Student: The target is an ADP-ribosyltransferase from Weissella: MIDSSFKKFKNPKTTTVWRGLSTDGFDAGLKGKLKVGATYIDKGYMSATFDQEIAKKYATGIVLQITLPKGKSTGAYIGNLSDWKIEKEYLIKHGSQFKVTAVDDLGDNKLVSLKYVK

The starting design is a 90-residue minibinder: SARRRFFRAGENLRLSLTEFLLELLAKGLSVKESKRRLKRKYKEVEREFDRAARRLLKKVSNKKKAREIIEYNRREIGIVFEATLEEIEN

How does it sit?

Tutor: On binder helix 1, E11 hydrogen-bonds to target S22 and R14 pairs with target D42. Helix 3 covers target Y45, Y58 and W84, and its E76 pairs with target R19. All structures and outcomes here are computed, with nothing measured in a lab.

Student: Binder I69 rests against target Y58. Does I69M loosen the hold?

Tutor: No, the predicted hold is firmer, making this variant the incumbent, the design we build on. Methionine also meets Y58, and its flexibility may allow a better fit.

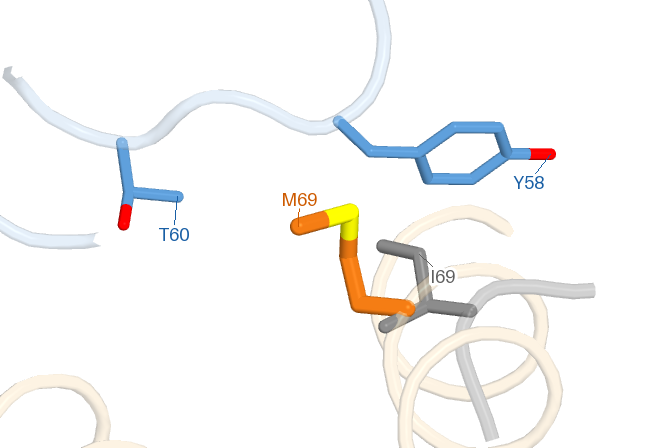
I69M beside target Y58 and T60, with the old side chain gray, the new orange and target residues blue. Dashes in these pictures mark polar contacts in a single prediction; the description keeps to bonds found in a majority of the models.

Student: Binder F7 touches target T60, M69 and Y72 touch target Y58, and E87 hydrogen-bonds to target Y45. Does F7E+M69L+Y72F+E87D compromise binding?

Tutor: Yes, predicted binding falls sharply. No reliable pose emerges, so no single substitution can be blamed.

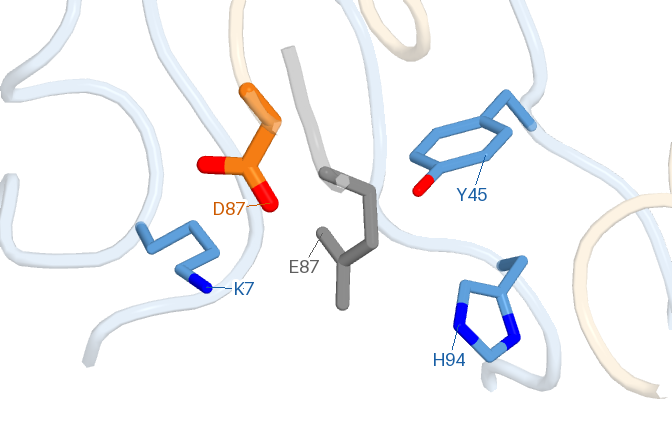
E87D laid onto the earlier pose, near target K7, Y45 and H94.

Student: Binder R4 pairs with target D24, L21 and L22 graze target Y45 and H94 respectively, and R75 meets target W84 and E89. True or false: R4N+L21M+L22Y+R75A costs binding.

Tutor: True, modelled binding drops. M21 and Y22 both reach target H94, but the salt bridges to D24 and E89 vanish, which may outweigh that gain.

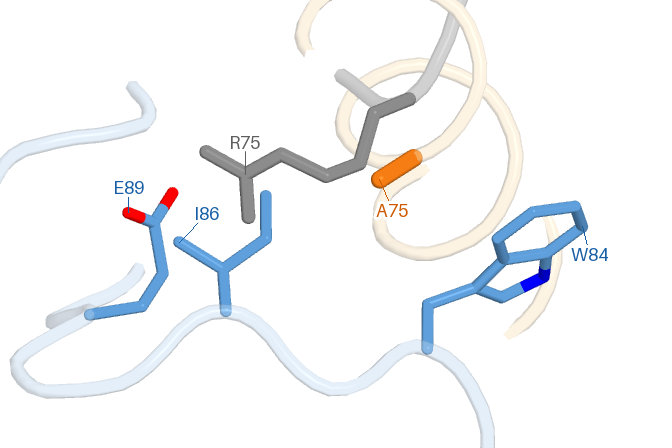
R75A near target W84, I86 and E89.

Student: Binder E82 lies against target I2 and L81. Is E82Q expected to increase affinity?

Tutor: No, a decrease is expected. Glutamine finds no lasting contact, so the charge may help position this side chain here.

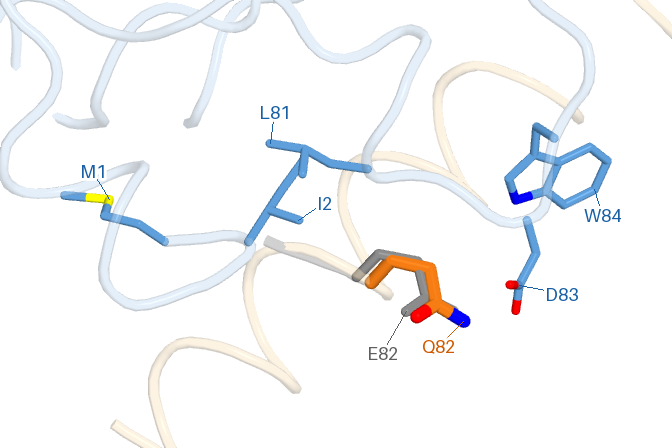
E82Q near target I2, L81 and D83.

Student: Binder E86 touches target S4. Does E86D improve or spoil binding?

Tutor: It spoils predicted binding. The shorter aspartate meets target I2 and D3, bonding to the latter's backbone, but binder M69 loses target Y58, possibly because helix 3 shifts.

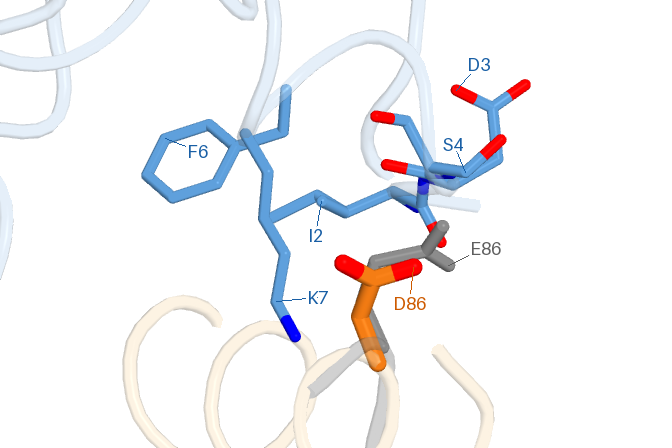
E86D near target I2, D3 and S4.

Student: Binder Y72 touches target Y58, E82 target I2 and L81, A83 target Y45, and N90 target K7. Does Y72F+E82V+A83W+N90T disrupt association?

Tutor: Yes, severely in the prediction, leaving no dependable pose. Tryptophan might crowd Y45, and Y72F also appeared in the earlier collapse, but neither is tested alone.

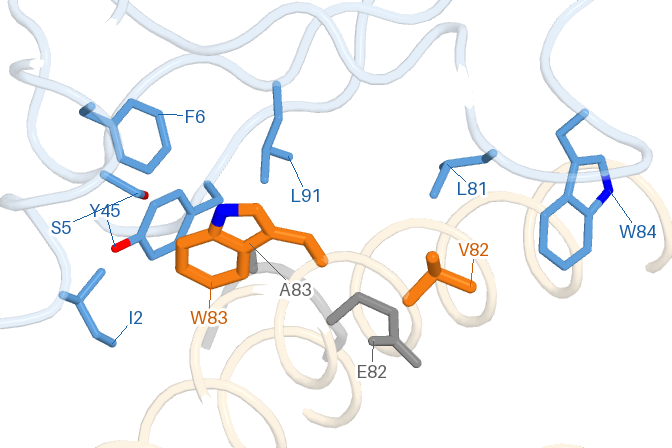
A83W and E82V near target I2, Y45 and L81.

Student: Binder E76 pairs with target R19 and bonds to the backbone of target S47. Does E76Q weaken the hold?

Tutor: Yes, the computed hold is reduced. Glutamine hydrogen-bonds to S47 but cannot form the salt bridge, suggesting that the negative charge matters.

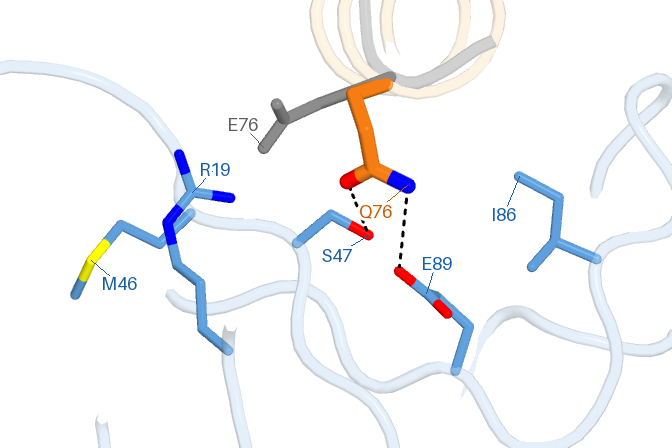
E76Q near target R19, S47 and E89.

Student: On helix 1, binder F7 leans on target T60. Does F7S compromise binding?

Tutor: No, it is a predicted improvement and joins I69M in the incumbent. Serine keeps the contact and adds a hydrogen bond, so a small hydroxyl group probably suits this threonine better than a ring.

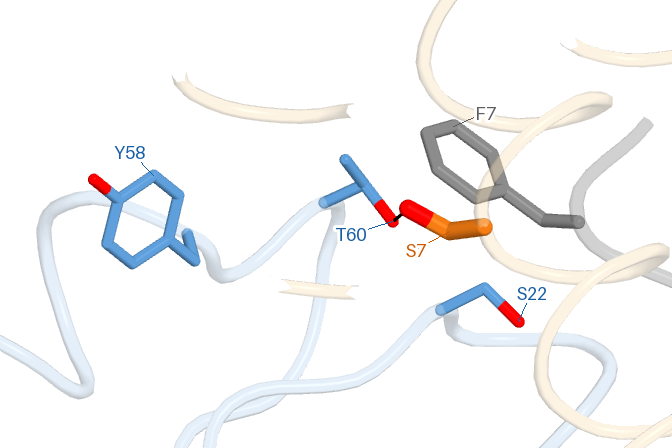
F7S near target S22, Y58 and T60.

Student: Binder E86 now touches target I2 and D3 and bonds to the backbone of target S4. True or false: E86D costs binding here.

Tutor: False, predicted binding is retained, and the incumbent stays. Aspartate keeps those contacts, so its earlier penalty seems to depend on the surrounding design.

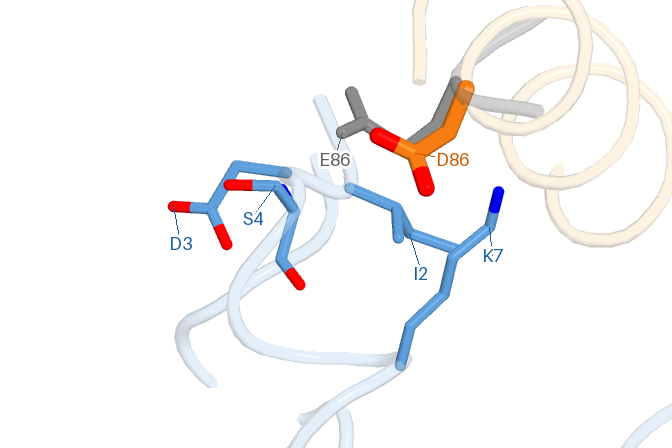
E86D beside target I2, D3, S4 and K7.

Student: Binder E11 forms a salt bridge with target R19 and touches target L21. Is E11T expected to raise affinity?

Tutor: No, a large decrease is expected. Threonine only brushes target G25 and A28, while binder R4 and S7 lose target T60. The long acidic side chain probably anchors this stretch of helix 1.

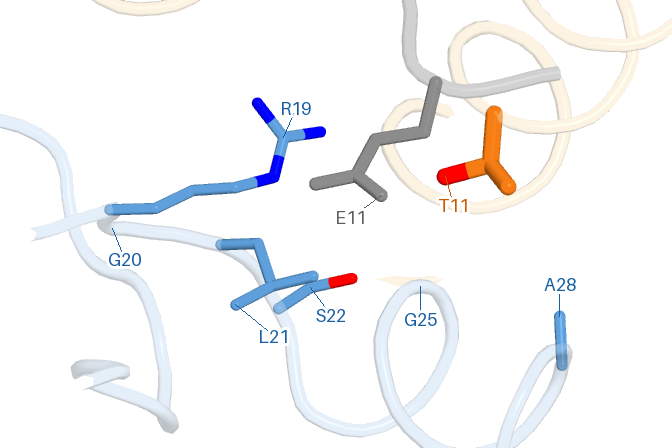
E11T near target R19, L21, G25 and A28.

Student: Binder E82 now touches target I2 and hydrogen-bonds to target S82 and the backbone of target D83. Does E82Q improve or spoil things this time?

Tutor: Neither, by prediction. Glutamine keeps only I2. Relief from repulsion by D83, or binder R75 regaining its bridge to target E89, may offset the lost bonds.

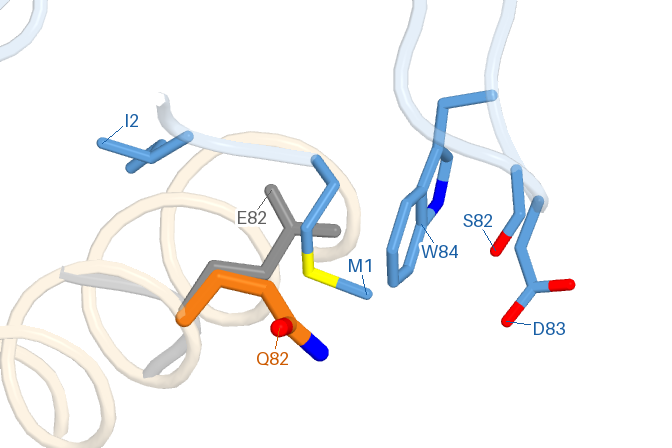
E82Q near target I2, S82 and D83.

Student: Binder R14 pairs with target D42 and bonds to the backbone of target Y45, but sits near positive target R19. Does R14S disrupt association?

Tutor: Yes, modelled association suffers. Serine makes no stable contact, suggesting that arginine's reach and bonds are worth the nearby repulsion.

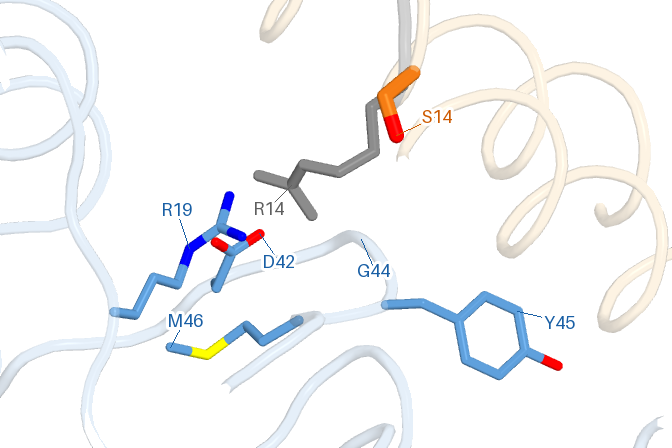
R14S near target R19, D42 and Y45.

Student: The binder's last residue, N90, has a backbone hydrogen bond with target K7. Does N90A reduce the hold?

Tutor: No, the predicted hold is about the same. Alanine rests against K7 instead, so the asparagine seems dispensable.

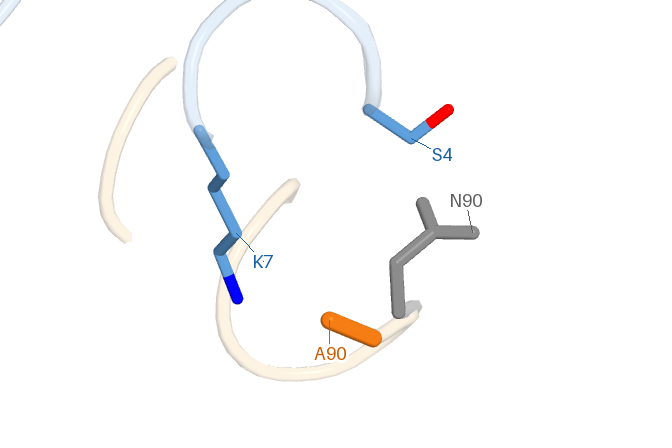
N90A near target S4 and K7.

Student: Back at binder E86, which meets target I2, D3 and S4, does E86F compromise binding?

Tutor: No, it is computed to match the incumbent. Phenylalanine touches all three without the hydrogen bond, perhaps compensating with its broad surface.

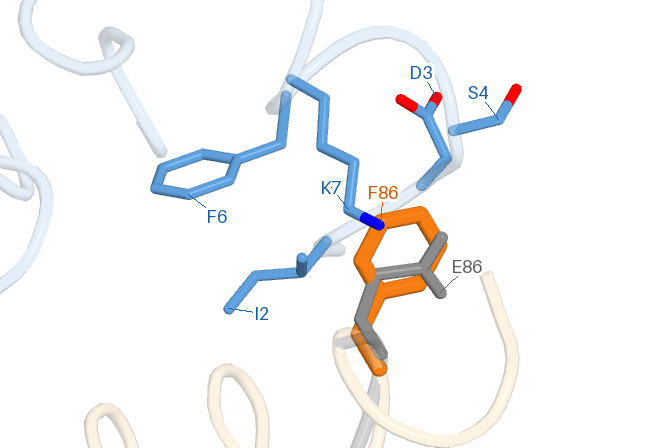
E86F near target I2, D3 and S4.

Student: Binder I79 nestles among target I78, W84, I86 and L91. True or false: I79V costs binding.

Tutor: False, modelled binding is retained. Valine reaches the same residues, so this hydrophobic patch apparently tolerates a slightly smaller side chain.

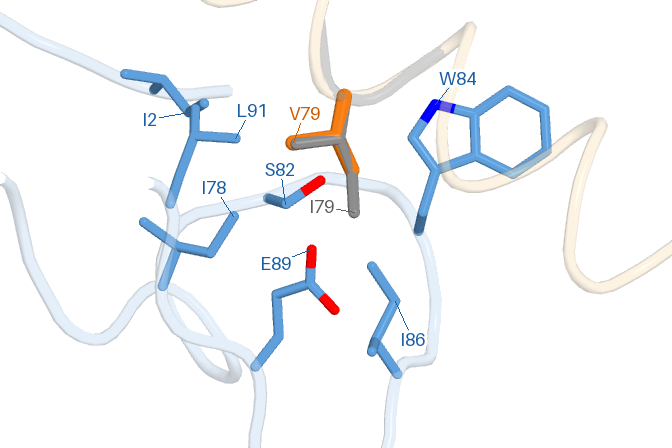
I79V among target I78, W84, I86 and L91.

Student: Binder R8 pairs with target D24 and E11 with target R19, L15 skims target D42 to G44, and E86 meets target I2 to S4. Is R8H+E11L+L15I+E86K expected to increase affinity?

Tutor: No, a steep decrease is expected, with no trustworthy pose. Given E11T, losing E11 is a plausible cause, though the other substitutions may contribute.

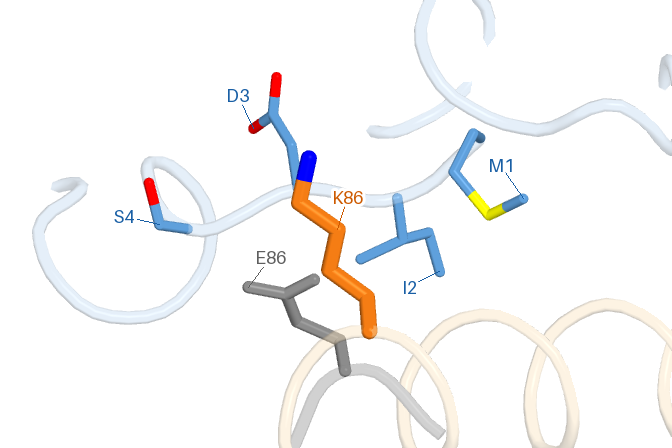
E86K laid onto the earlier pose, near target I2, D3 and S4.

Student: Binder R8 and E86 still have those contacts, G78 grazes target W84, and L38 on helix 2 has no regular target partner. Does R8Y+L38M+G78Y+E86D improve or spoil binding?

Tutor: It improves predicted binding and becomes the incumbent. Y8 trades the salt bridge for packing against target D24 and G25, and Y78 covers target L81 and W84. D86 keeps only target I2, and M38 stays off the interface. The added aromatic surface is a likely reason, but no variant isolates either tyrosine.

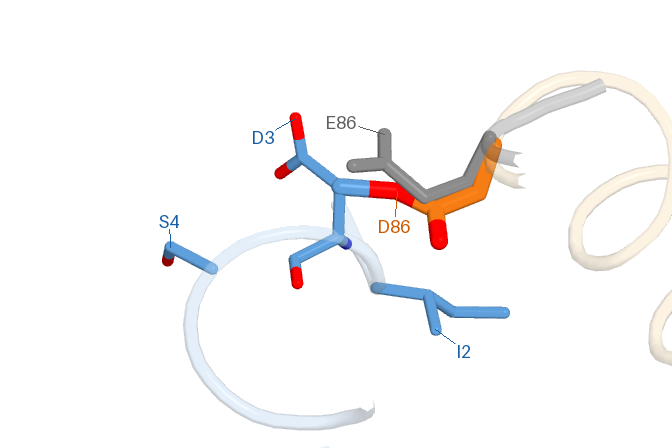
E86D alongside target I2, D3 and S4.

Student: Which design is best overall?

Tutor: That one, carrying F7S+R8Y+L38M+I69M+G78Y+E86D. It is predicted to bind far better than the start, with a confidently modelled interface. Its sequence is: SARRRFSYAGENLRLSLTEFLLELLAKGLSVKESKRRMKRKYKEVEREFDRAARRLLKKVSNKKKAREMIEYNRREIYIVFEATLDEIEN

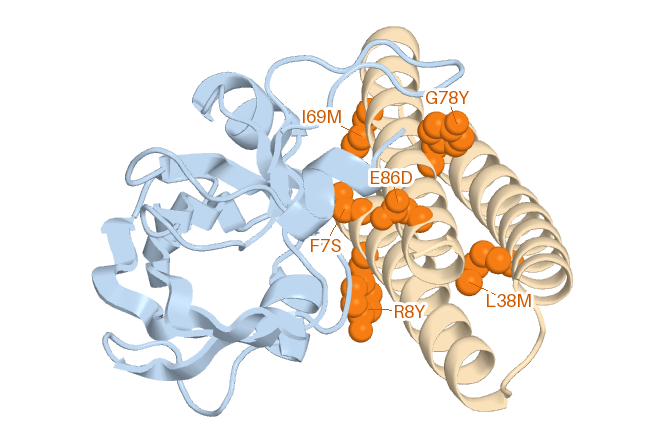
The final complex, with the target pale blue, the binder pale orange and side chains that differ from the start as orange spheres.

Student: What does this target want from a binder?

Tutor: The predictions favor long charged side chains at three binder positions: E11 beside target R19 and S22, R14 against target D42, and E76 against target R19. They also favor a small hydrogen-bonding serine at 7 for target T60 and methionine at 69 for target Y58.

Position 79 accepts isoleucine or valine against target I86 and L91. Tyrosines at 8 and 78 look useful, as does keeping R4 and R75, though that evidence comes from combined substitutions. Binder positions 86 and 90 are more forgiving, but E86D and E82Q can each cost predicted binding, depending on context.

Above all, the predictions argue against shortening or neutralizing E11, followed by stripping the charge from R14 or E76.